# Fitting a helical minibinder to an ArnR1-like winged helix domain

This site sets leucine, methionine and aromatic side chains among acidic and basic ones. A binder has to cover the oily surface while accommodating charged neighbours that are costly to strip of water. The target is an ArnR1-like winged helix-turn-helix domain-containing protein from Nitrosotenuis, and the binder is a 94-residue helical minibinder. None of these binders has been made or assayed, so all structures and binding effects are predictions.

Target sequence: MKIENKRQKSRTAARRIDTEVVKRIITILHDDGNEKKTKISLKAHLSYDKCLSYLEWLELMGLIRKENDDQDSELINLTEKGNELYLKYSEDRNSITIEDS

Starting binder: QRRRNRRRRRRRQQREMRIIFKIAMENALEILKQGRGGPGALERIRRQKEVIRRLAEDFPDETQEITEEFLDELNRLEREAEERERRRRRRQRQ

Structure prediction before any mutation:
Amino acid sequence: MKIENKRQKSRTAARRIDTEVVKRIITILHDDGNEKKTKISLKAHLSYDKCLSYLEWLELMGLIRKENDDQDSELINLTEKGNELYLKYSEDRNSITIEDS
Amino acid sequence: QRRRNRRRRRRRQQREMRIIFKIAMENALEILKQGRGGPGALERIRRQKEVIRRLAEDFPDETQEITEEFLDELNRLEREAEERERRRRRRQRQ
Repeated sequence: MKIENKRQKSRTAARRIDTEVVKRIITILHDDGNEKKTKISLKAHLSYDKCLSYLEWLELMGLIRKENDDQDSELINLTEKGNELYLKYSEDRNSITIEDS
Repeated sequence: QRRRNRRRRRRRQQREMRIIFKIAMENALEILKQGRGGPGALERIRRQKEVIRRLAEDFPDETQEITEEFLDELNRLEREAEERERRRRRRQRQ
């Protein structure tokens, strides 16, 4: 059965959490504010299923939170800790100057 | 020069990965500790353990020690919550 091999490769590739994707999602939420999952997926250039996997992990860790607006629409919001994480990796990038160029 | 830049980018990514995982897991523990006396505390701890065990297969190898320490702390919180529940049920039966 060929189906098993193809799904295994796809799951293995999705198993490697990419910190650049994590940073992109957090940056989108920091810069643009509350967003729907579909919009995050579009802005981060992720398939919807991959985006949901990252959001599940981020929510489990308390870096994002799901909230409903007045229209019962589910919005993703950055928590205070999520903002602190954004600042930490942004600050680290700015502090490295000598060998960067 | 491109080779040096690629190697430097990879090292930065590894450092950032460890920072992200450490901060995230410490935050999750703090949330659980703040709620450990309230309703549903045991169930929240157990849910956290189940999801982490499932997701840990997908975590980078560089984070395995951090994840194991997190699971150890979850086990400790679970034992404390189970003891709290046993004491509560004992009082109700008397």

Each mutant is built on and compared with the incumbent, the best design up to that point.

## Helix 1 and the neighbouring rim

The first mutant is R12L/D58E. Binder R12 has no lasting partner on the target, while D58, in helix 2, rests against target R15 and forms a salt bridge with it. Judged against the starting design, the mutant's predicted hold is looser, and no reliable bound arrangement emerges. The longer glutamate may misplace the salt bridge, but its effect cannot be separated from that of R12L.

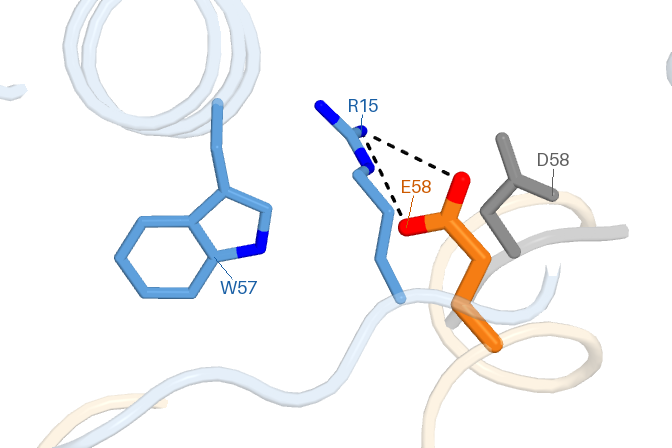
D58E beside target R15 and W57, with the old side chain in gray, the new one in orange and target residues in blue. Dashes in these pictures mark polar contacts in a single prediction; some don't hold up in repeat predictions, and the text doesn't count them.

In N27T/P60Q, the original N27 hydrogen-bonds to the backbone of target M61 and G62 and leans on target K81, while P60 only grazes target R16 and I17. The pair is predicted to be roughly affinity-neutral and is not kept. T27 retains just the K81 contact. The binder shifts, parting its F21 from target W57 but linking its R12 to target E20 and its E16 to target T19, so gains may offset losses.

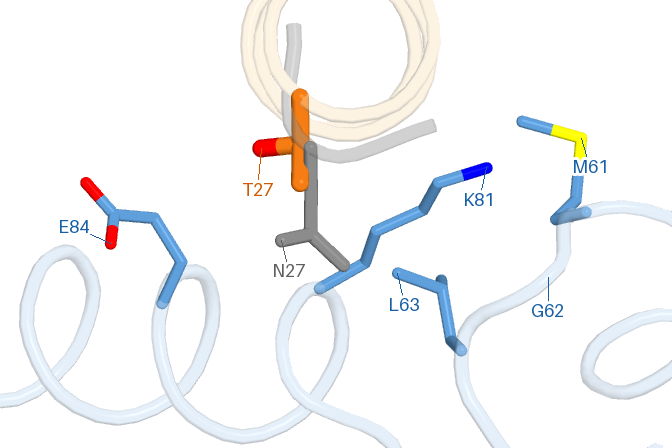
N27T with target M61, G62 and K81.

M17V shortens a helix 1 side chain that lies against target T19. Following this change, the binder is predicted to bind more weakly, and its placement becomes uncertain. Valine has less reach than methionine and suits a helix less well, and either could account for the loss.

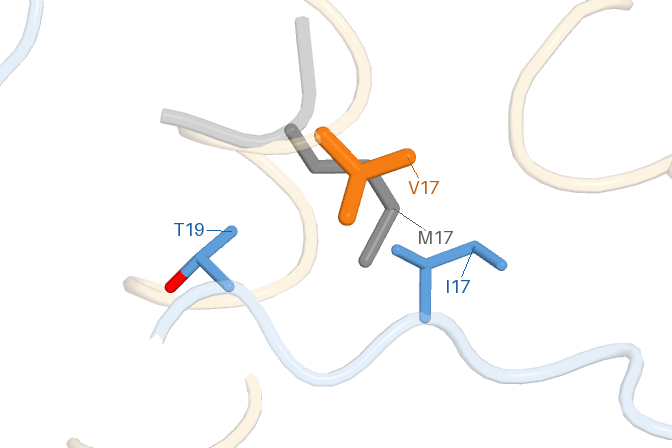
M17V with target I17 and T19.

I20L moves the branch point of a side chain that touches target T19, V22, W57 and L85. The modelled hold is firmer, and this mutant becomes the incumbent. L20 sits on target W57 and L85, and the binder resettles so that its E16 hydrogen-bonds to target T19 and makes a backbone hydrogen bond with target Y89. Binder N27 and Q48 lose their bonds to the backbone of target M61 and L60, respectively. Leucine's shape probably allows a better overall seating.

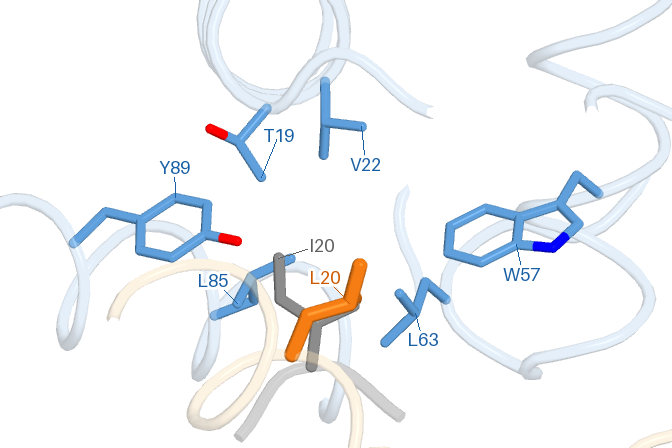
I20L among target T19, V22, W57 and L85.

F21M replaces a ring that now contacts target W57 and M61. The change is computed to be about affinity-neutral, so F21 stays. M21 still meets W57, and binder R12 gains a salt bridge to target E20, suggesting that a flexible hydrophobe can stand in for the ring.

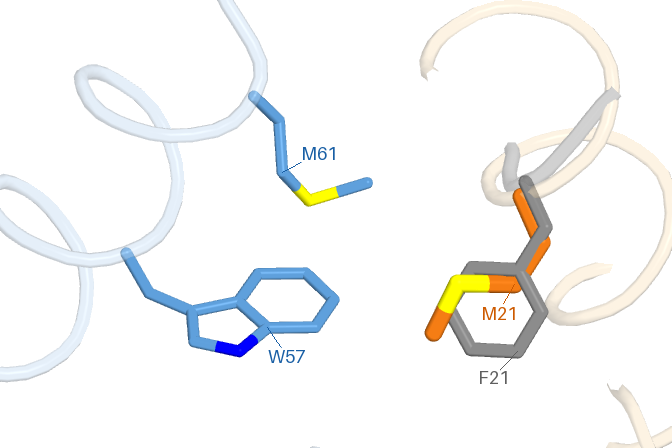
F21M with target W57 and M61.

N27L/V51I alters both contacting helices, where N27 leans on target K81 and V51 on target L60. Following these changes, the binder is expected to bind much more weakly. The model gives no dependable complex from which to read contacts. Leucine may suit the polar surroundings of position 27 poorly, or isoleucine may fit awkwardly at 51, but neither change is tried alone.

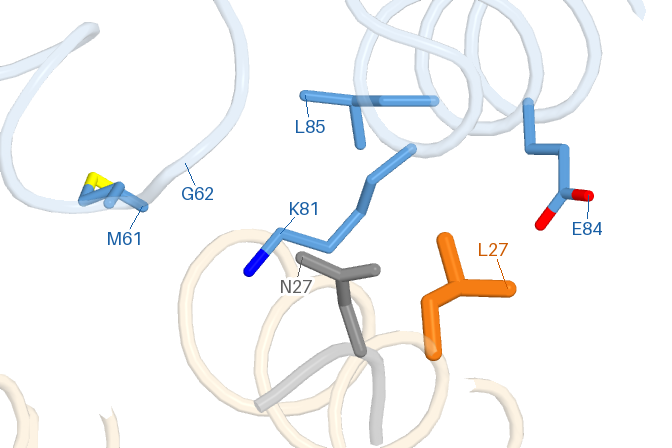
N27L with target M61, G62, K81 and E84.

E16I replaces a glutamate that lies against target T19, K23 and Y89, with a hydrogen bond to T19, a salt bridge to K23 and a backbone hydrogen bond with Y89. It also sits near the like charges of target E20 and D92. Against the incumbent, the predicted hold is far looser, with no trustworthy placement. The carboxylate's polar partners apparently matter more than any repulsion from nearby acids.

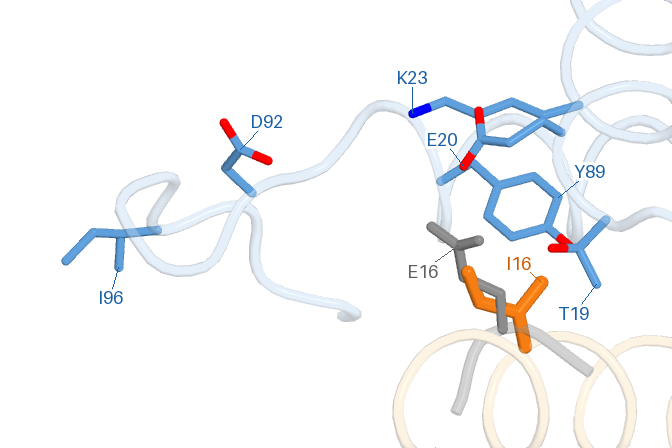
E16I among target T19, E20, K23, Y89 and D92.

## Helix 2 and the loop beyond it

L55Q puts an amide in place of a leucine that touches target W57 and M61. In the modelled complex this is an affinity-enhancing change, and it is carried forward with I20L. The binder shifts, and Q55 has no persistent target contact in this design. The new seating may be responsible, but the contacts do not explain the gain.

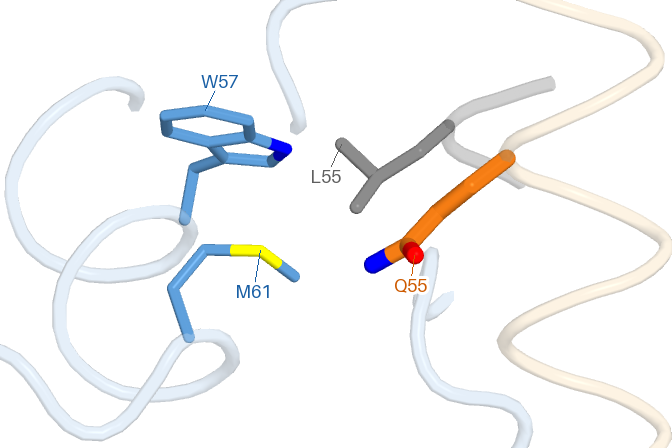
L55Q with target W57 and M61.

Q48M/R54M changes two helix 2 residues, neither of which currently keeps contact with the target. The binder is predicted to bind more strongly, and both changes join the incumbent. M48 lies against target L60, M54 finds no regular partner, and binder D58 settles against target R15. Nonpolar cover for L60 is a plausible reason, although neither methionine can be credited separately.

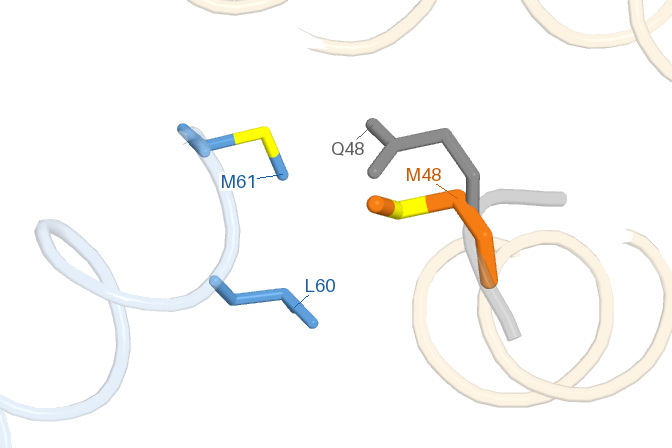
Q48M with target L60 and M61, the old binder overlaid on the new pose.

F59L/T63L changes a binder loop residue and a helix 3 residue, both lacking a stable target contact at this stage. The predicted hold is firmer than the incumbent's, so both are adopted. Neither leucine engages the target steadily. Elsewhere, binder R47 pairs with target E56, M48 reaches target M61, and Q55 hydrogen-bonds to the backbone of target R15, while D58 loses its packing against that arginine. The pair may act indirectly by adjusting how helix 2 is presented.

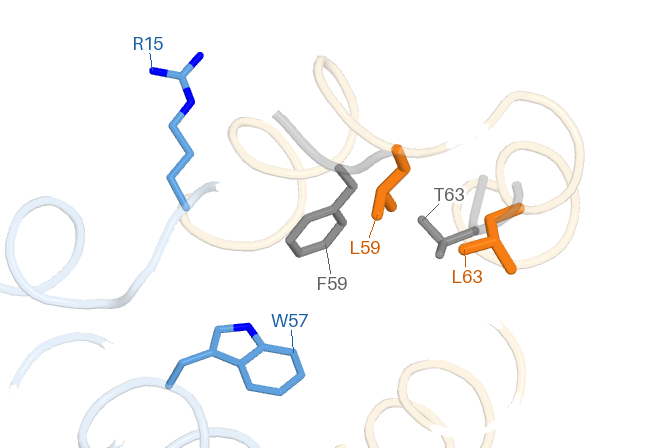
F59L and T63L with target R15 and W57.

## The charged end and nonpolar middle of helix 1

In R8K/E50R, binder R8 starts with a salt bridge to target D100, and E50 has no consistent target partner. The mutant is predicted to be essentially affinity-neutral and is set aside. K8 only brushes D100 and R50 stays unengaged, while binder D58 gains a salt bridge to target R16. One exposed ion pair may simply replace another.

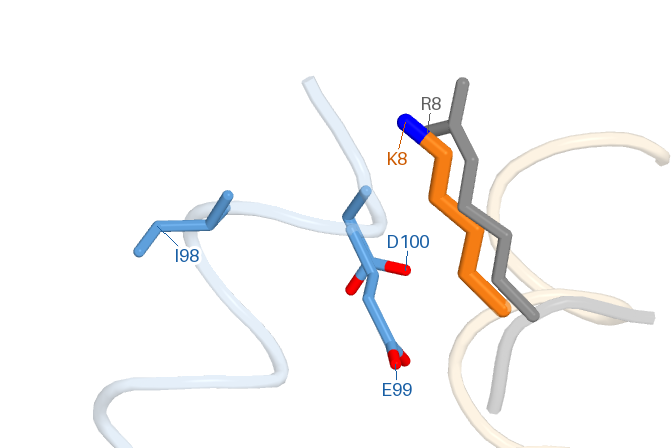
R8K with target I98, E99 and D100.

E16L/L20A replaces the glutamate linked to target T19, K23 and Y89, along with the leucine resting on target V22, W57 and L85. Following these changes, the binder is predicted to bind far more weakly. L16 touches target Y89 and D92 without the polar bonds, and A20 reaches only L85. Binder R12 gains a salt bridge to target D92, but binder R8, I19 and Q55 lose interactions. Lost polar pairing and an underfilled hydrophobic patch could both contribute.

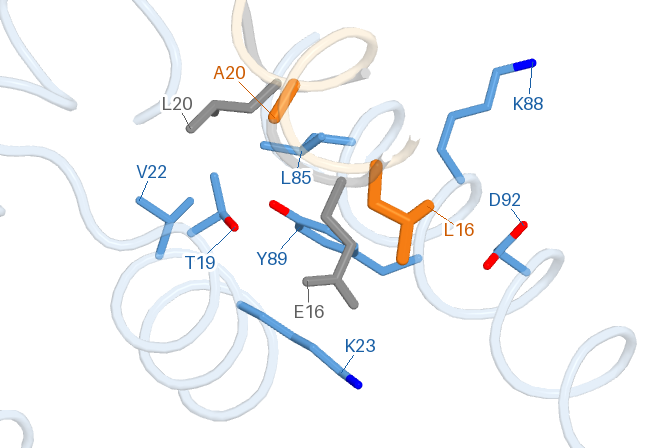
E16L and L20A among target T19, V22, K23, L85, Y89 and D92.

N5R/A24I combines a change at N5, which makes no regular target contact, with one at A24, which sits against target W57 and M61. Compared with the incumbent, the computed hold is looser. R5 remains free, while I24 adds target L63 and L85 to its contacts. Binder L20 and M25 also gain packing, but the salt bridges of binder R8 and R15 disappear, as does the hydrogen bond from E16 to target T19. Bulk at 24 may lever the helix off its polar partners, though the added charge at 5 could also matter.

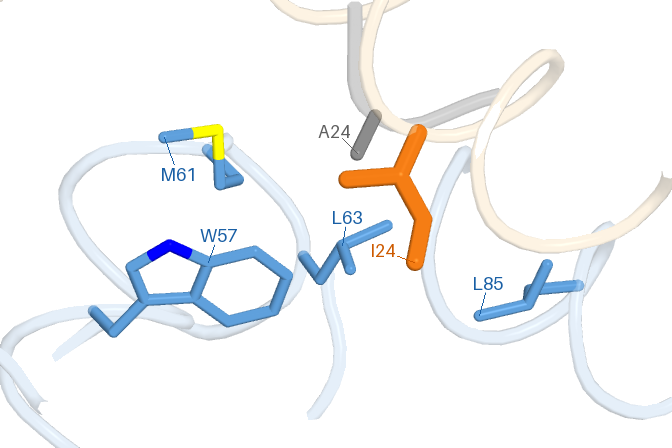
A24I among target W57, M61, L63 and L85.

## Around target L60 and M61, and the outer edges

V51Q puts a longer, polar side chain where valine touches target A13 and L60. It is a nearly affinity-neutral change in the prediction, and V51 is retained. Q51 lies against target W57 and L60 and hydrogen-bonds to the backbone of target A14, while binder R47 also meets L60. The new bond may only repay the cost of taking an amide out of water.

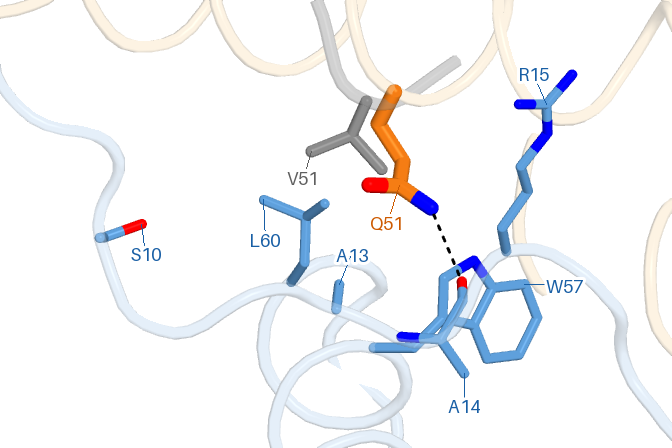
V51Q with target A13, A14, W57 and L60.

N5Q lengthens a residue near the binder's N terminus that has no settled target contact. Following this change, the binder is expected to bind about as strongly as before, and the incumbent stands. Q5 is likewise unengaged. The salt bridge from binder R8 to target D100 is lost, which suggests that it contributes little.

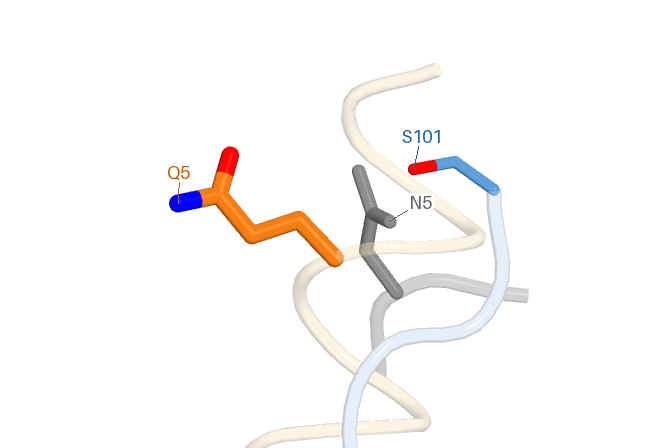
N5Q with target S101.

In I19Q/A24Y, the original I19 rests on target K88 and Y89, and A24 on target W57 and M61. Judged against the incumbent, the modelled hold is much looser. Q19 loses steady contact, Y24 extends to target L63, and the binder shifts. Binder L20 gains target T19 and E30 pairs with target K81, but binder R8 and R15 lose their salt bridges and E16 no longer lies against target K23. Crowding at 24 would agree with the A24I mutant, and lost packing at 19 may add to it.

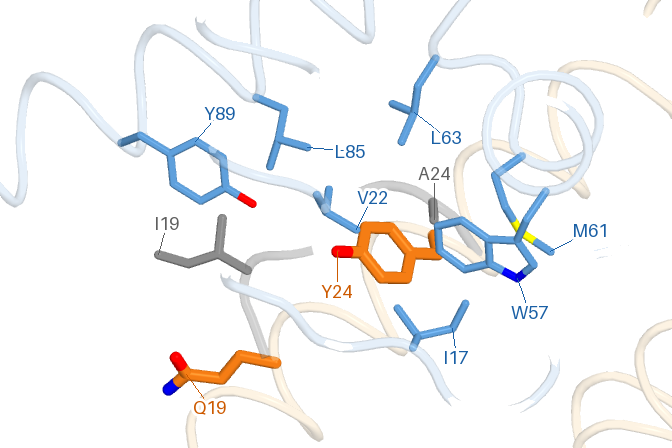
A24Y and I19Q among target W57, M61, L63 and Y89.

R47N replaces the helix 2 arginine that forms a salt bridge with target E56. The change is modelled as close to affinity-neutral and is not carried forward. N47 merely skims target L60. The lost ion pair is probably worth little, as is common where water competes for both charges.

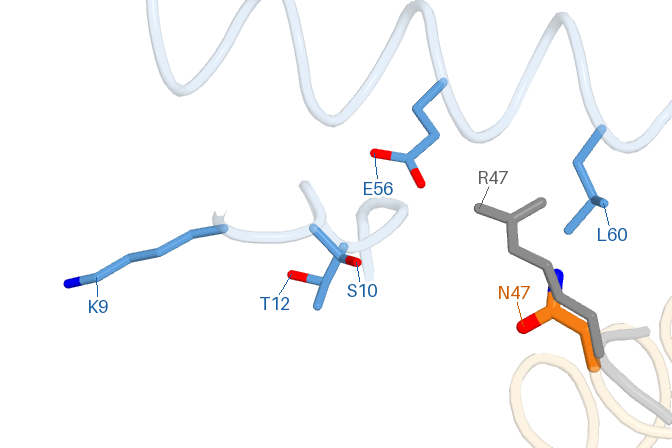
R47N with target E56 and L60.

A28R introduces a long, charged side chain where alanine meets target M61. The binder is predicted to bind far more weakly, and no convincing bound position is found. Arginine probably lacks room here and would bring a charge against a nonpolar surface.

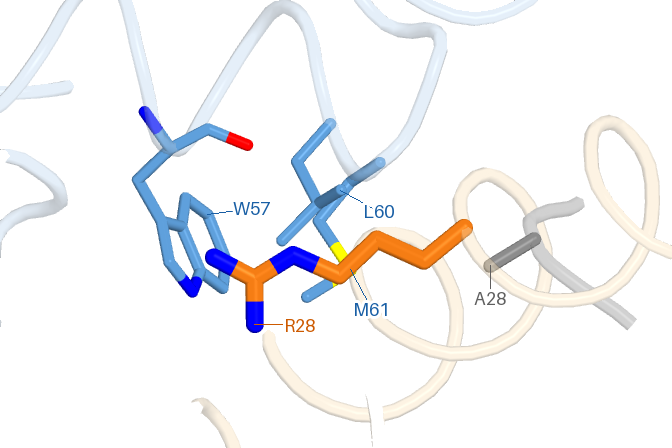
A28R with target W57, L60 and M61, the mutant overlaid on the earlier design's pose.

R15K swaps one basic residue for another where binder R15 forms a salt bridge with target D92. The predicted hold is neither appreciably firmer nor looser, so arginine stays. K15 keeps the bridge and lies against D92, while binder D58 gains a bridge to target R16 and binder R8 loses its bridge to target D100. Either positive side chain appears to serve.

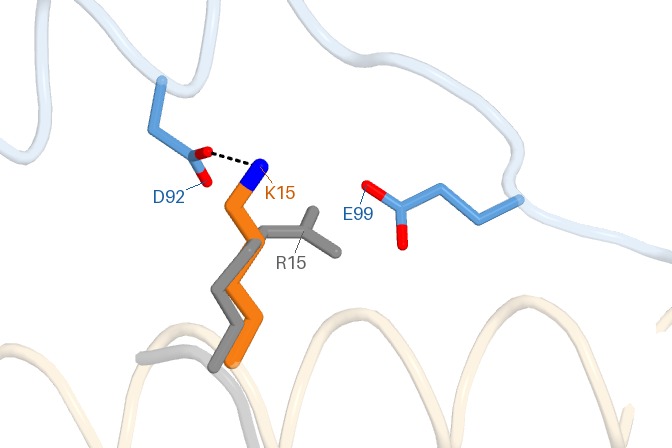
Binder R15K with target D92 and E99.

## The whole interface

The best design overall is the F59L/T63L mutant, whose full set of changes is I20L/Q48M/R54M/L55Q/F59L/T63L. It is predicted to bind far more strongly than the starting binder, and its interface is modelled with confidence.

Final binder: QRRRNRRRRRRRQQREMRILFKIAMENALEILKQGRGGPGALERIRRMKEVIRMQAEDLPDELQEITEEFLDELNRLEREAEERERRRRRRQRQ

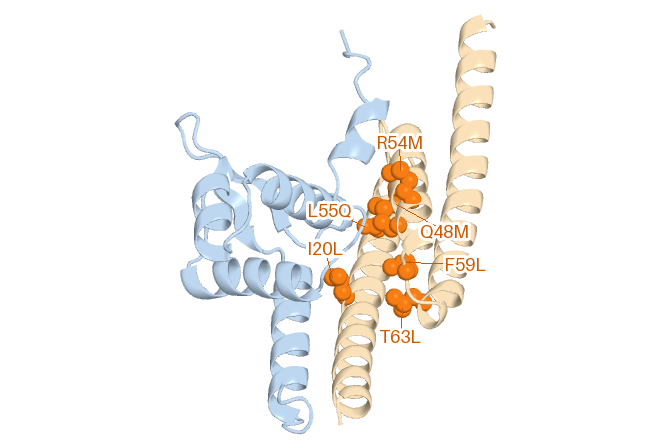
The final complex, with the target in pale blue, the binder in pale orange and side chains that differ from the start as orange spheres.

The predictions favor a nonpolar helix 1 face over target W57, M61 and L85, with side chains of closely matched size. That means leucine at binder position 20, phenylalanine or methionine at 21, and alanine at 24 and 28. Binder M17, I19 and I23 extend this face toward target I17, T19, K88 and Y89. Beside it, they favor glutamate at 16, paired with target T19 and K23. Binder N27 bonds to the target backbone at the other end, although a mutant with threonine there fares about as well.

On helix 2, the favored design covers target L60 and M61 with M48, V51 and I52, then turns polar toward the target's loop. Glutamine is preferred to leucine at 55, and in the final model it hydrogen-bonds to target W57 and the backbone of target A14 and R15. Binder M54 also meets target R15, and binder E57 and D58 pair with its charge. Leucines at binder 59 and 63 help as a pair, presumably indirectly.

The outer salt bridges from binder positions 8 and 47 look dispensable, and position 15 accepts lysine or arginine. The predictions argue against a hydrophobe at 16, valine at 17 and arginine at 28. With less certainty, because these changes come in pairs, they also argue against enlarging 24, shrinking 20, making 19 polar or putting leucine at 27.